One glutamate projects from a helix of our target, with isoleucines and further acidic residues around it. That mix of charge and hydrophobic surface is where we are looking, on a STAS-like domain-containing protein from Weissella.

Here is the target: MKEQVIKLFEILGKEKGLDQHDGEIIHEIIATNIKNQTKSIVDFSGLSVIPSFFINHAIGQLYSEYSSNTLNDYVSFDVDTLTPTQIKQIKIAMSIARTQLSSEELDADER

And here is the starting binder, a nanobody: EVQLVESGGGVVQPGGSLRLSCVASRITVSDYVMAWYRQTPGNQRDWLATISTRGKLYYADSVKGRFTVSRDNAKNTVYLQMNSLRPEDTALYYCRDLNPNYWGQGTLVTVSS

Modelled complex:
């Protein structure tokens, strides 16, 4: 399986002040990698602030397009580039994204 | 192997314009997220602009309104139109395929009076 390290600081050129468009760029890269059967390994080195809305737009929104099994296979985080607090914050954000999509799927009219 | 070849760099006076080209081989540029970066000696490469697979455009604040990224699928080419050039725009300019992270060799732009 091909792998690509997604170095957020190298791609975005920012250590802080990440916005929604920054998240959308990272989302586009990861989504294109999934289509090409390439694993994305997200590297947070060089970032001082990682807002939850950035994580939601970059990664959380992938749950609207892909199953949890697919995302587990194709997306991982380099935890060595994160503080323990950041790891907890990201895990909470990803858990909320999965739960919200599962709730919406269960409430959807099945035909 | 994917290859990206930049061209169109040169020497231009402040206020001038240049159009850079990035010709790709072995990929179709509309299937990948493509970007432009620049680098001055001793510094990391700075992101300038991105064009998504669907044609959505993103710009760094430092170049917004002066630079335009586009592509021509018939020529398999990505462009960077640079207007109102300033001496601080002097750099080596790179095209990049963000999937899986291929770079060109760069084209030099010099803005001097």
């Amino acid at each position: 399986m091909k792998e690509q390290v997604i170095k957020l600081f190298e791609i975005l050129g920012k250590e802080k002040g990440l916005d929604q468009h920054d998240g959308e760029i990272i989302h586009e890269i990861i989504a294109t990698n999934i289509k090409n059967q390439t694993k994305s390994i997200v590297d947070f080195s060089g970032l001082s602030v990682i807002p939850s809305f950035f994580i939601n737009h970059a990664i959380g929104q992938l749950y609207s397009e892909y199953s949890s099994n697919t995302l587990n296979d194709y997306v991982s985080f380099d935890v060595d580039t994160l503080t323990p607090t950041q790891i907890k914050q990201i895990k909470i954000a990803m858990s909320i994204a999965r739960t919200q999509l599962s709730s919406e799927e269960l409430d959807a009219d099945e035909r | 192997e994917v290859q990206l070849v930049e061209s169109g760099g040169g020497v231009v006076q402040p206020g001038g314009s240049l159009r850079l080209s990035c010709v790709a081989s072995r990929i179709t540029v509309s299937d990948y997220v493509m970007a432009w970066y620049r680098q001055t000696p001793g510094n990391q490469r700075d992101w300038l602009a991105t064009i998504s697979t669907r044609g959505k455009l993103y710009y760094a604040d430092s170049v917004k309104g002066r630079f335009t990224v586009s592509r021509d699928n018939a020529k398999n080419t990505v462009y960077l139109q640079m207007n109102s050039l300033r001496p601080e725009d002097t750099a080596l300019y790179y095209c990049r395929d963000l999937n899986p992270n291929y770079w060109g060799q760069g084209t030099l732009v010099t803005v001097s009076s």

Numbering runs sequentially along each chain, with no antibody scheme. Every structure and binding effect here comes from computation, not measurement.

Our glutamate is target E28. The binder's R54 forms a salt bridge with it, while V33 and S52 rest against it. Binder K56 and R96 pair with target E24 and E10, respectively. Each mutant is made from the baseline, the best design so far, and compared with it.

## Mutant 1: N101F

The N101F variant shows greatly reduced predicted binding. In CDR3, N101 only grazes target Q4 and E10, yet with phenylalanine there the binder cannot be placed reliably. A bulky ring may suit this polar edge poorly.

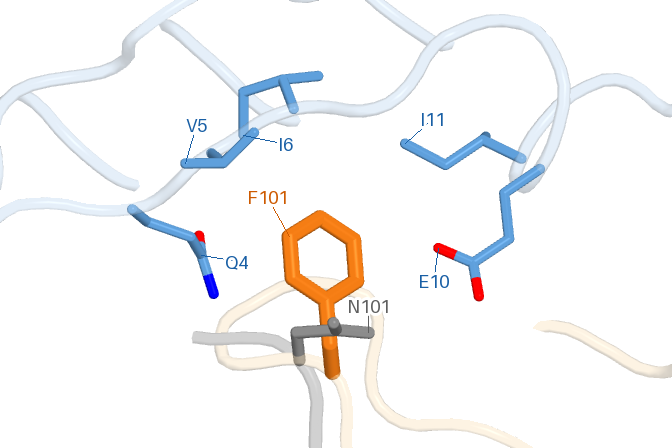
N101F near target Q4, E10 and I11, with the old side chain gray, the new one orange and target residues blue. These views use one predicted model apiece and draw its polar contacts as dashes; the description keeps to bonds found in a majority of the models.

## Mutant 2: V33I/R96V/L98V

We classify V33I/R96V/L98V as strongly affinity-reducing in the prediction. In the baseline, binder V33 and L98 lie against target I29, and binder R96 pairs with target E10. Valine cannot make that salt bridge, but with no dependable complex we cannot separate lost charge from altered packing.

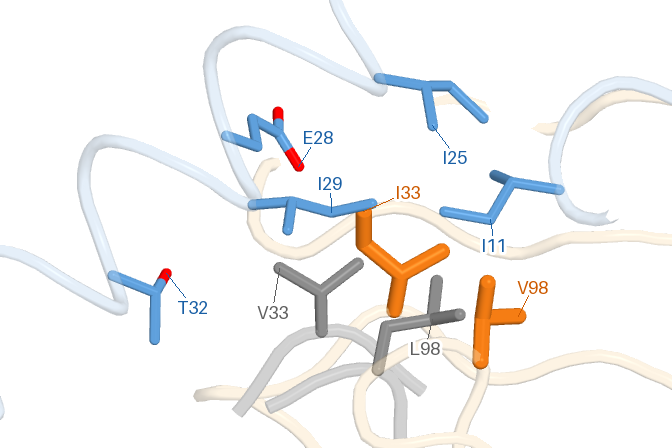
V33I and L98V beside target I25, E28 and I29.

## Mutant 3: S30R/N99R/P100E

S30R/N99R/P100E leaves the nanobody a far weaker predicted binder. Its S30 and P100 hardly engage the target, but N99 hydrogen-bonds to target N33 and the backbone of I29. That makes N99R our main suspect, though the mutant's position is uncertain.

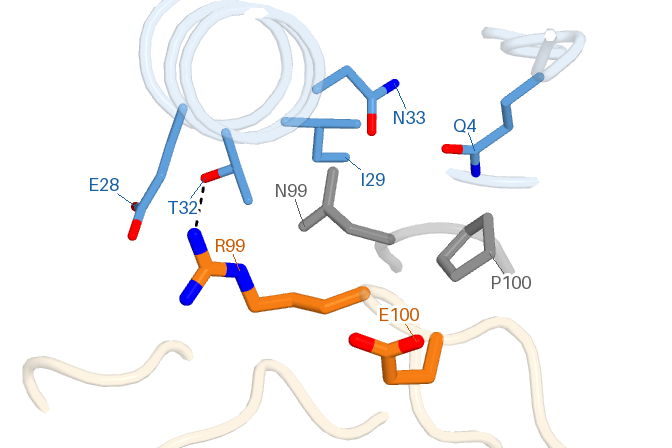
N99R and P100E near target Q4, I29, T32 and N33.

## Mutant 4: S52D/L98I

The S52D/L98I variant shows much poorer computed binding, and no trustworthy complex emerges. Binder S52 sits against target E28, so aspartate could bring repulsion. Isoleucine branches closer to the backbone than leucine, which could also upset the fit at target I29.

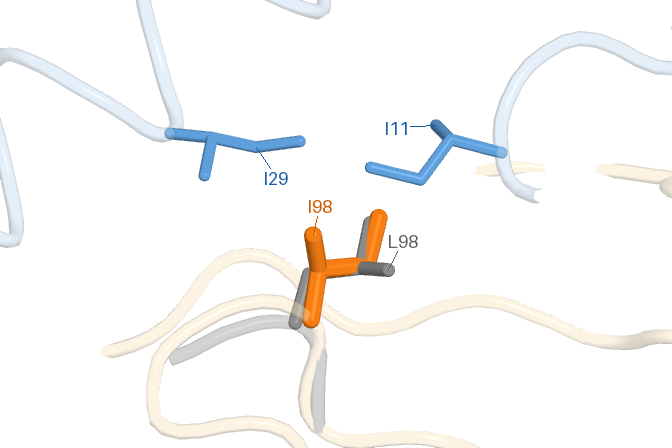
L98I, laid onto the baseline pose, with target I11 and I29.

## Mutant 5: Y58A

Y58A falls among the mutations predicted to reduce affinity sharply. This CDR2 tyrosine covers target H21, E24 and I25 and hydrogen-bonds to E24. Alanine removes both ring and hydroxyl, probably too much surface to lose, and the binding arrangement becomes unclear.

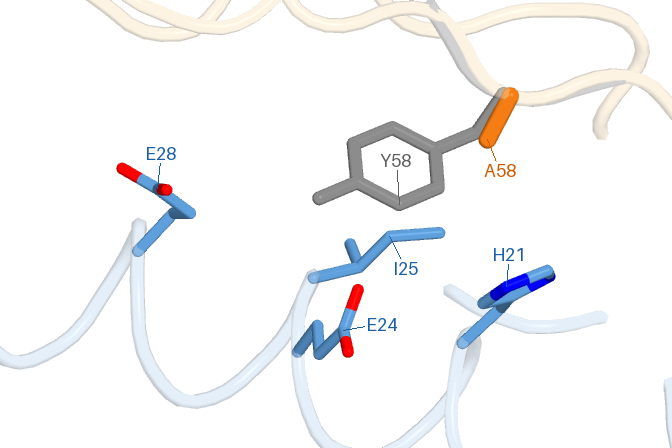
Y58A, laid onto the baseline pose, with target H21, E24, I25 and E28.

## Mutant 6: D31I/Y32F

D31I/Y32F is expected to leave us a much weaker binder. These CDR1 residues only brush target T32 and, for the tyrosine, N36. Such light contacts don't explain the loss, and the mutant offers no reliable structure to inspect.

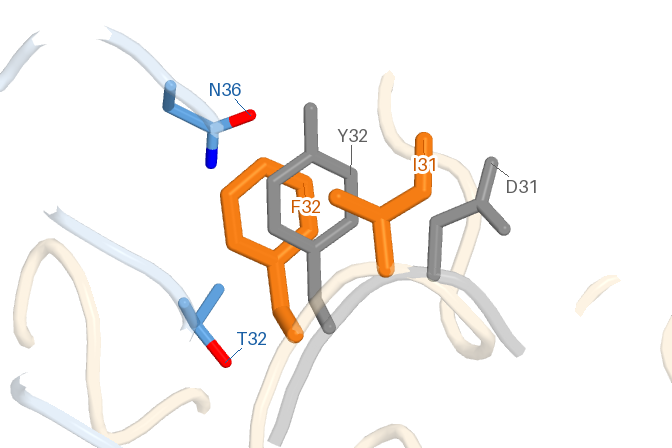
D31I and Y32F beside target T32 and N36.

## Mutant 7: V33P/K56S

The V33P/K56S variant shows a steep drop in modelled binding, with no settled placement. Serine gives up the lysine's salt bridge to target E24. Proline may distort the backbone where valine meets target E28 and I29. Either could be responsible.

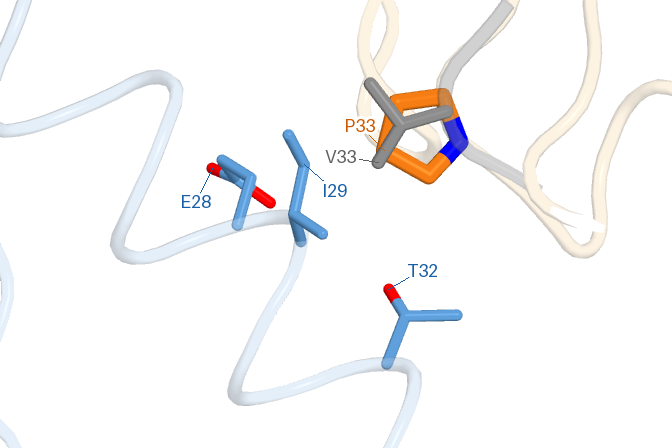
V33P, laid onto the baseline pose, with target E28, I29 and T32.

## Mutant 8: N99Y

The prediction classes N99Y as strongly affinity-reducing. This time the asparagine changes alone. Its compact amide fits among target I29, T32 and N33, where a large ring probably cannot reproduce its hydrogen bonds. Where the mutant sits remains unresolved.

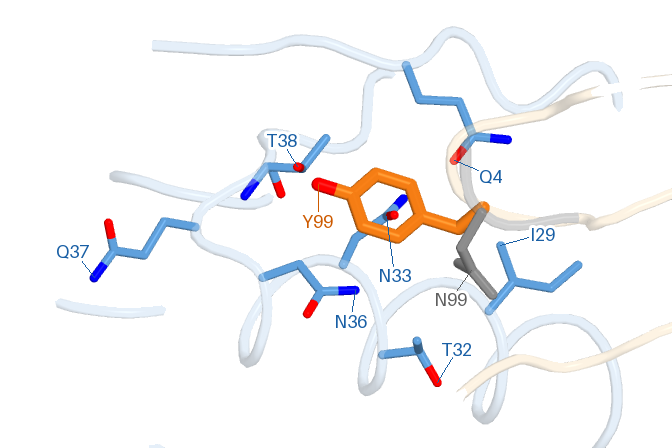
N99Y, laid onto the baseline pose, near target I29, T32, N33 and N36.

## Mutant 9: N101D

N101D leaves the nanobody a stronger predicted binder and becomes our baseline. The asparagine skims target Q4 and E10, while the aspartate puts a negative charge near E10. We would normally expect repulsion, so the contacts don't explain this gain.

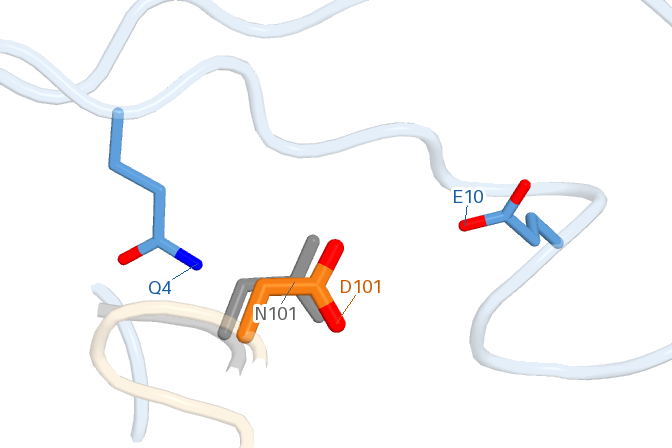
N101D beside target Q4 and E10.

## Mutant 10: R54E/N99Q

The R54E/N99Q variant shows far weaker predicted binding and no credible docking. R54E replaces the salt bridge to target E28 with a like charge. Glutamine keeps the amide at binder position 99 but may carry it too far for target I29 and N33.

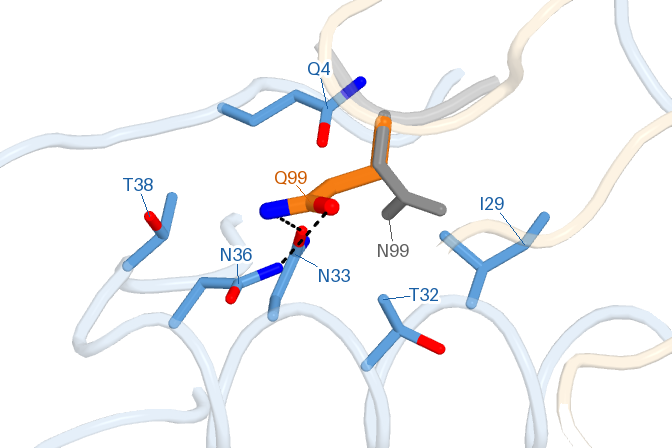
N99Q near target Q4, I29, T32 and N33.

## Mutant 11: S52A/P100A

S52A/P100A is computed to be strongly affinity-enhancing, and both mutations join the baseline. Binder A52 rests on target E28 as the serine does, and A100 still only grazes target Q4. Elsewhere, binder Y58 recovers its starting hydrogen bond to target E24, and binder Q44 loses contact with target F9. Perhaps the loops settle differently, but neither mutation can take the credit alone.

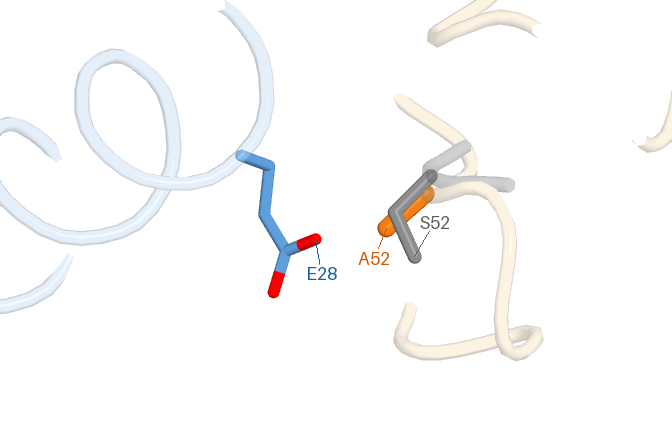
S52A beside target E28.

## Mutant 12: A52G/N99D

A52G/N99D leaves a much weaker binder in the prediction, with an uncertain orientation. Glycine removes the methyl group touching target E28. Aspartate keeps asparagine's shape but cannot donate a side-chain hydrogen bond to the backbone of target I29, another plausible cost.

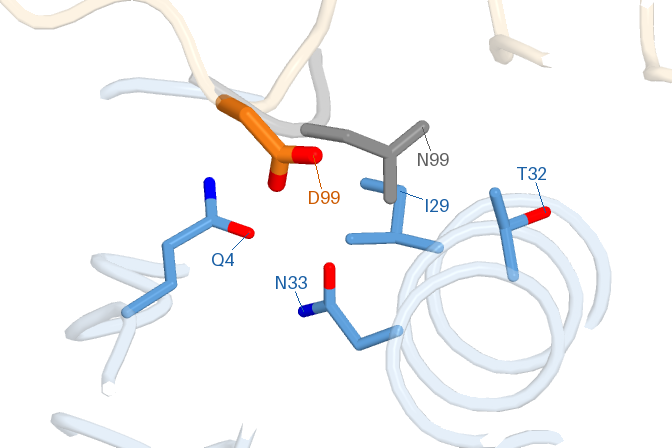
N99D, laid onto the baseline pose, with target Q4, I29, T32 and N33.

## Mutant 13: T53A/Y58F/A100L

The T53A/Y58F/A100L variant shows improved predicted binding, and we carry all three mutations forward. Binder F58 gives up the hydrogen bond to target E24 and the contact with H21, but lies across E24, I25 and E28. So the hydroxyl appears dispensable here.

Binder A53 just brushes target T32, L100 makes no lasting contact, and binder R54 gains a salt bridge to target E65. The shifted ring and added charge pair may both help, though no mutation is isolated.

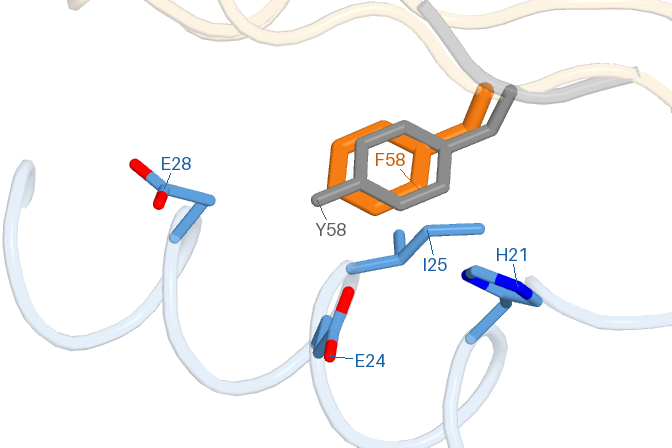
Y58F with target H21, E24, I25 and E28.

## Mutant 14: N99R

By prediction, N99R belongs in the strongly affinity-reducing class. Baseline N99 touches target T32 and hydrogen-bonds to I29, N33 and, through its own backbone, Q4. Arginine yields no convincing complex. Even on this acidic target, local fit seems to outweigh an added positive charge.

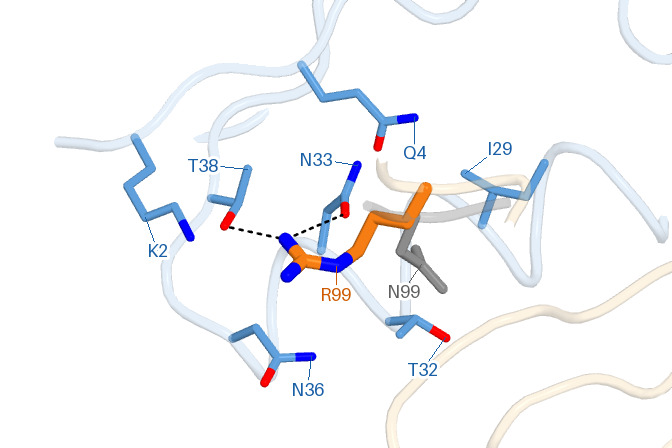
N99R near target Q4, I29, T32 and N33.

## Mutant 15: A52V/N99S

A52V/N99S leaves us a far weaker modelled binder. Valine still meets target E28, but serine keeps only the contact with target T32, probably being too short to stand in for asparagine. Binder R54 also loses target E65, and binder F58 trades target E28 for H21. Either mutation could drive those shifts.

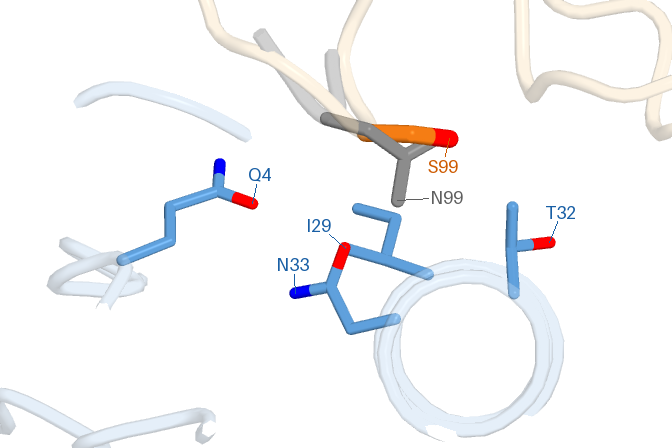
N99S with target Q4, I29, T32 and N33.

## Mutant 16: Y32W/R96N

The Y32W/R96N variant shows greatly reduced computed binding. Tryptophan leans on target N36, which tyrosine only skims, and the backbone of binder D31 gains a hydrogen bond there. But R96N forfeits the salt bridge to target E10, binder V33 leaves target E28, and binder N99 loses target I29 and T32. The new contacts apparently cannot repay those losses.

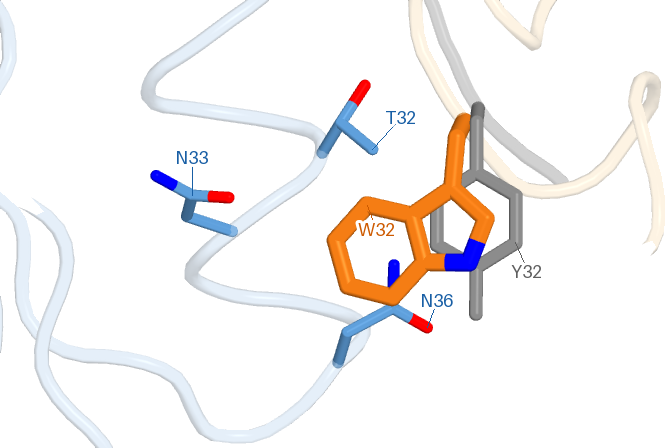
Y32W beside target T32, N33 and N36.

## What this target wants

Our best design is mutant 13, carrying S52A/T53A/Y58F/P100L/N101D relative to the start. It is predicted to bind far better than the starting nanobody, with a confidently modelled interface.

Here is its sequence: EVQLVESGGGVVQPGGSLRLSCVASRITVSDYVMAWYRQTPGNQRDWLATIAARGKLFYADSVKGRFTVSRDNAKNTVYLQMNSLRPEDTALYYCRDLNLDYWGQGTLVTVSS

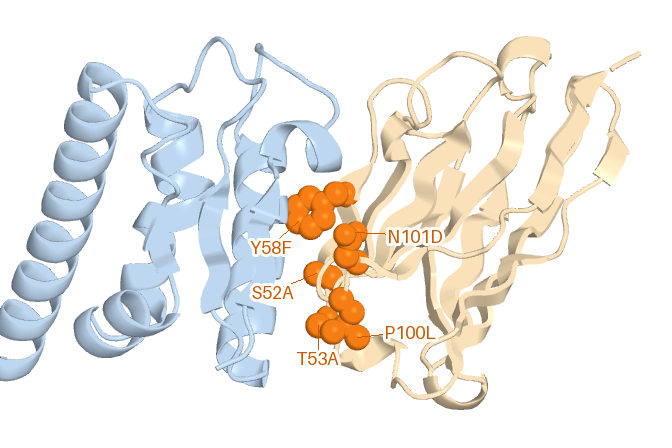
The whole final complex, with the target pale blue, the binder pale orange and side chains that differ from the start as orange spheres.

So what do the predictions favor? They favor positive side chains facing the target's glutamates: binder R54 at E28 and E65, K56 at E24, and R96 at E10. Alongside these, they favor hydrophobic cover, with aromatic W47 and F58 over target I25 and aliphatic V33 and L98 over target I29. Binder Y37 adds a hydrogen bond to the backbone of target I11.

The clearest preference is for asparagine at binder position 99, hydrogen-bonded to target I29 and N33. Aspartate is favored at 101 for reasons we cannot see, and alanine looks best at 52, although that position never changes alone. The predictions argue against replacing N99, stripping the ring from 58 or putting phenylalanine at 101. Less directly, since the evidence comes from combined mutations, they warn against giving up the salt bridges.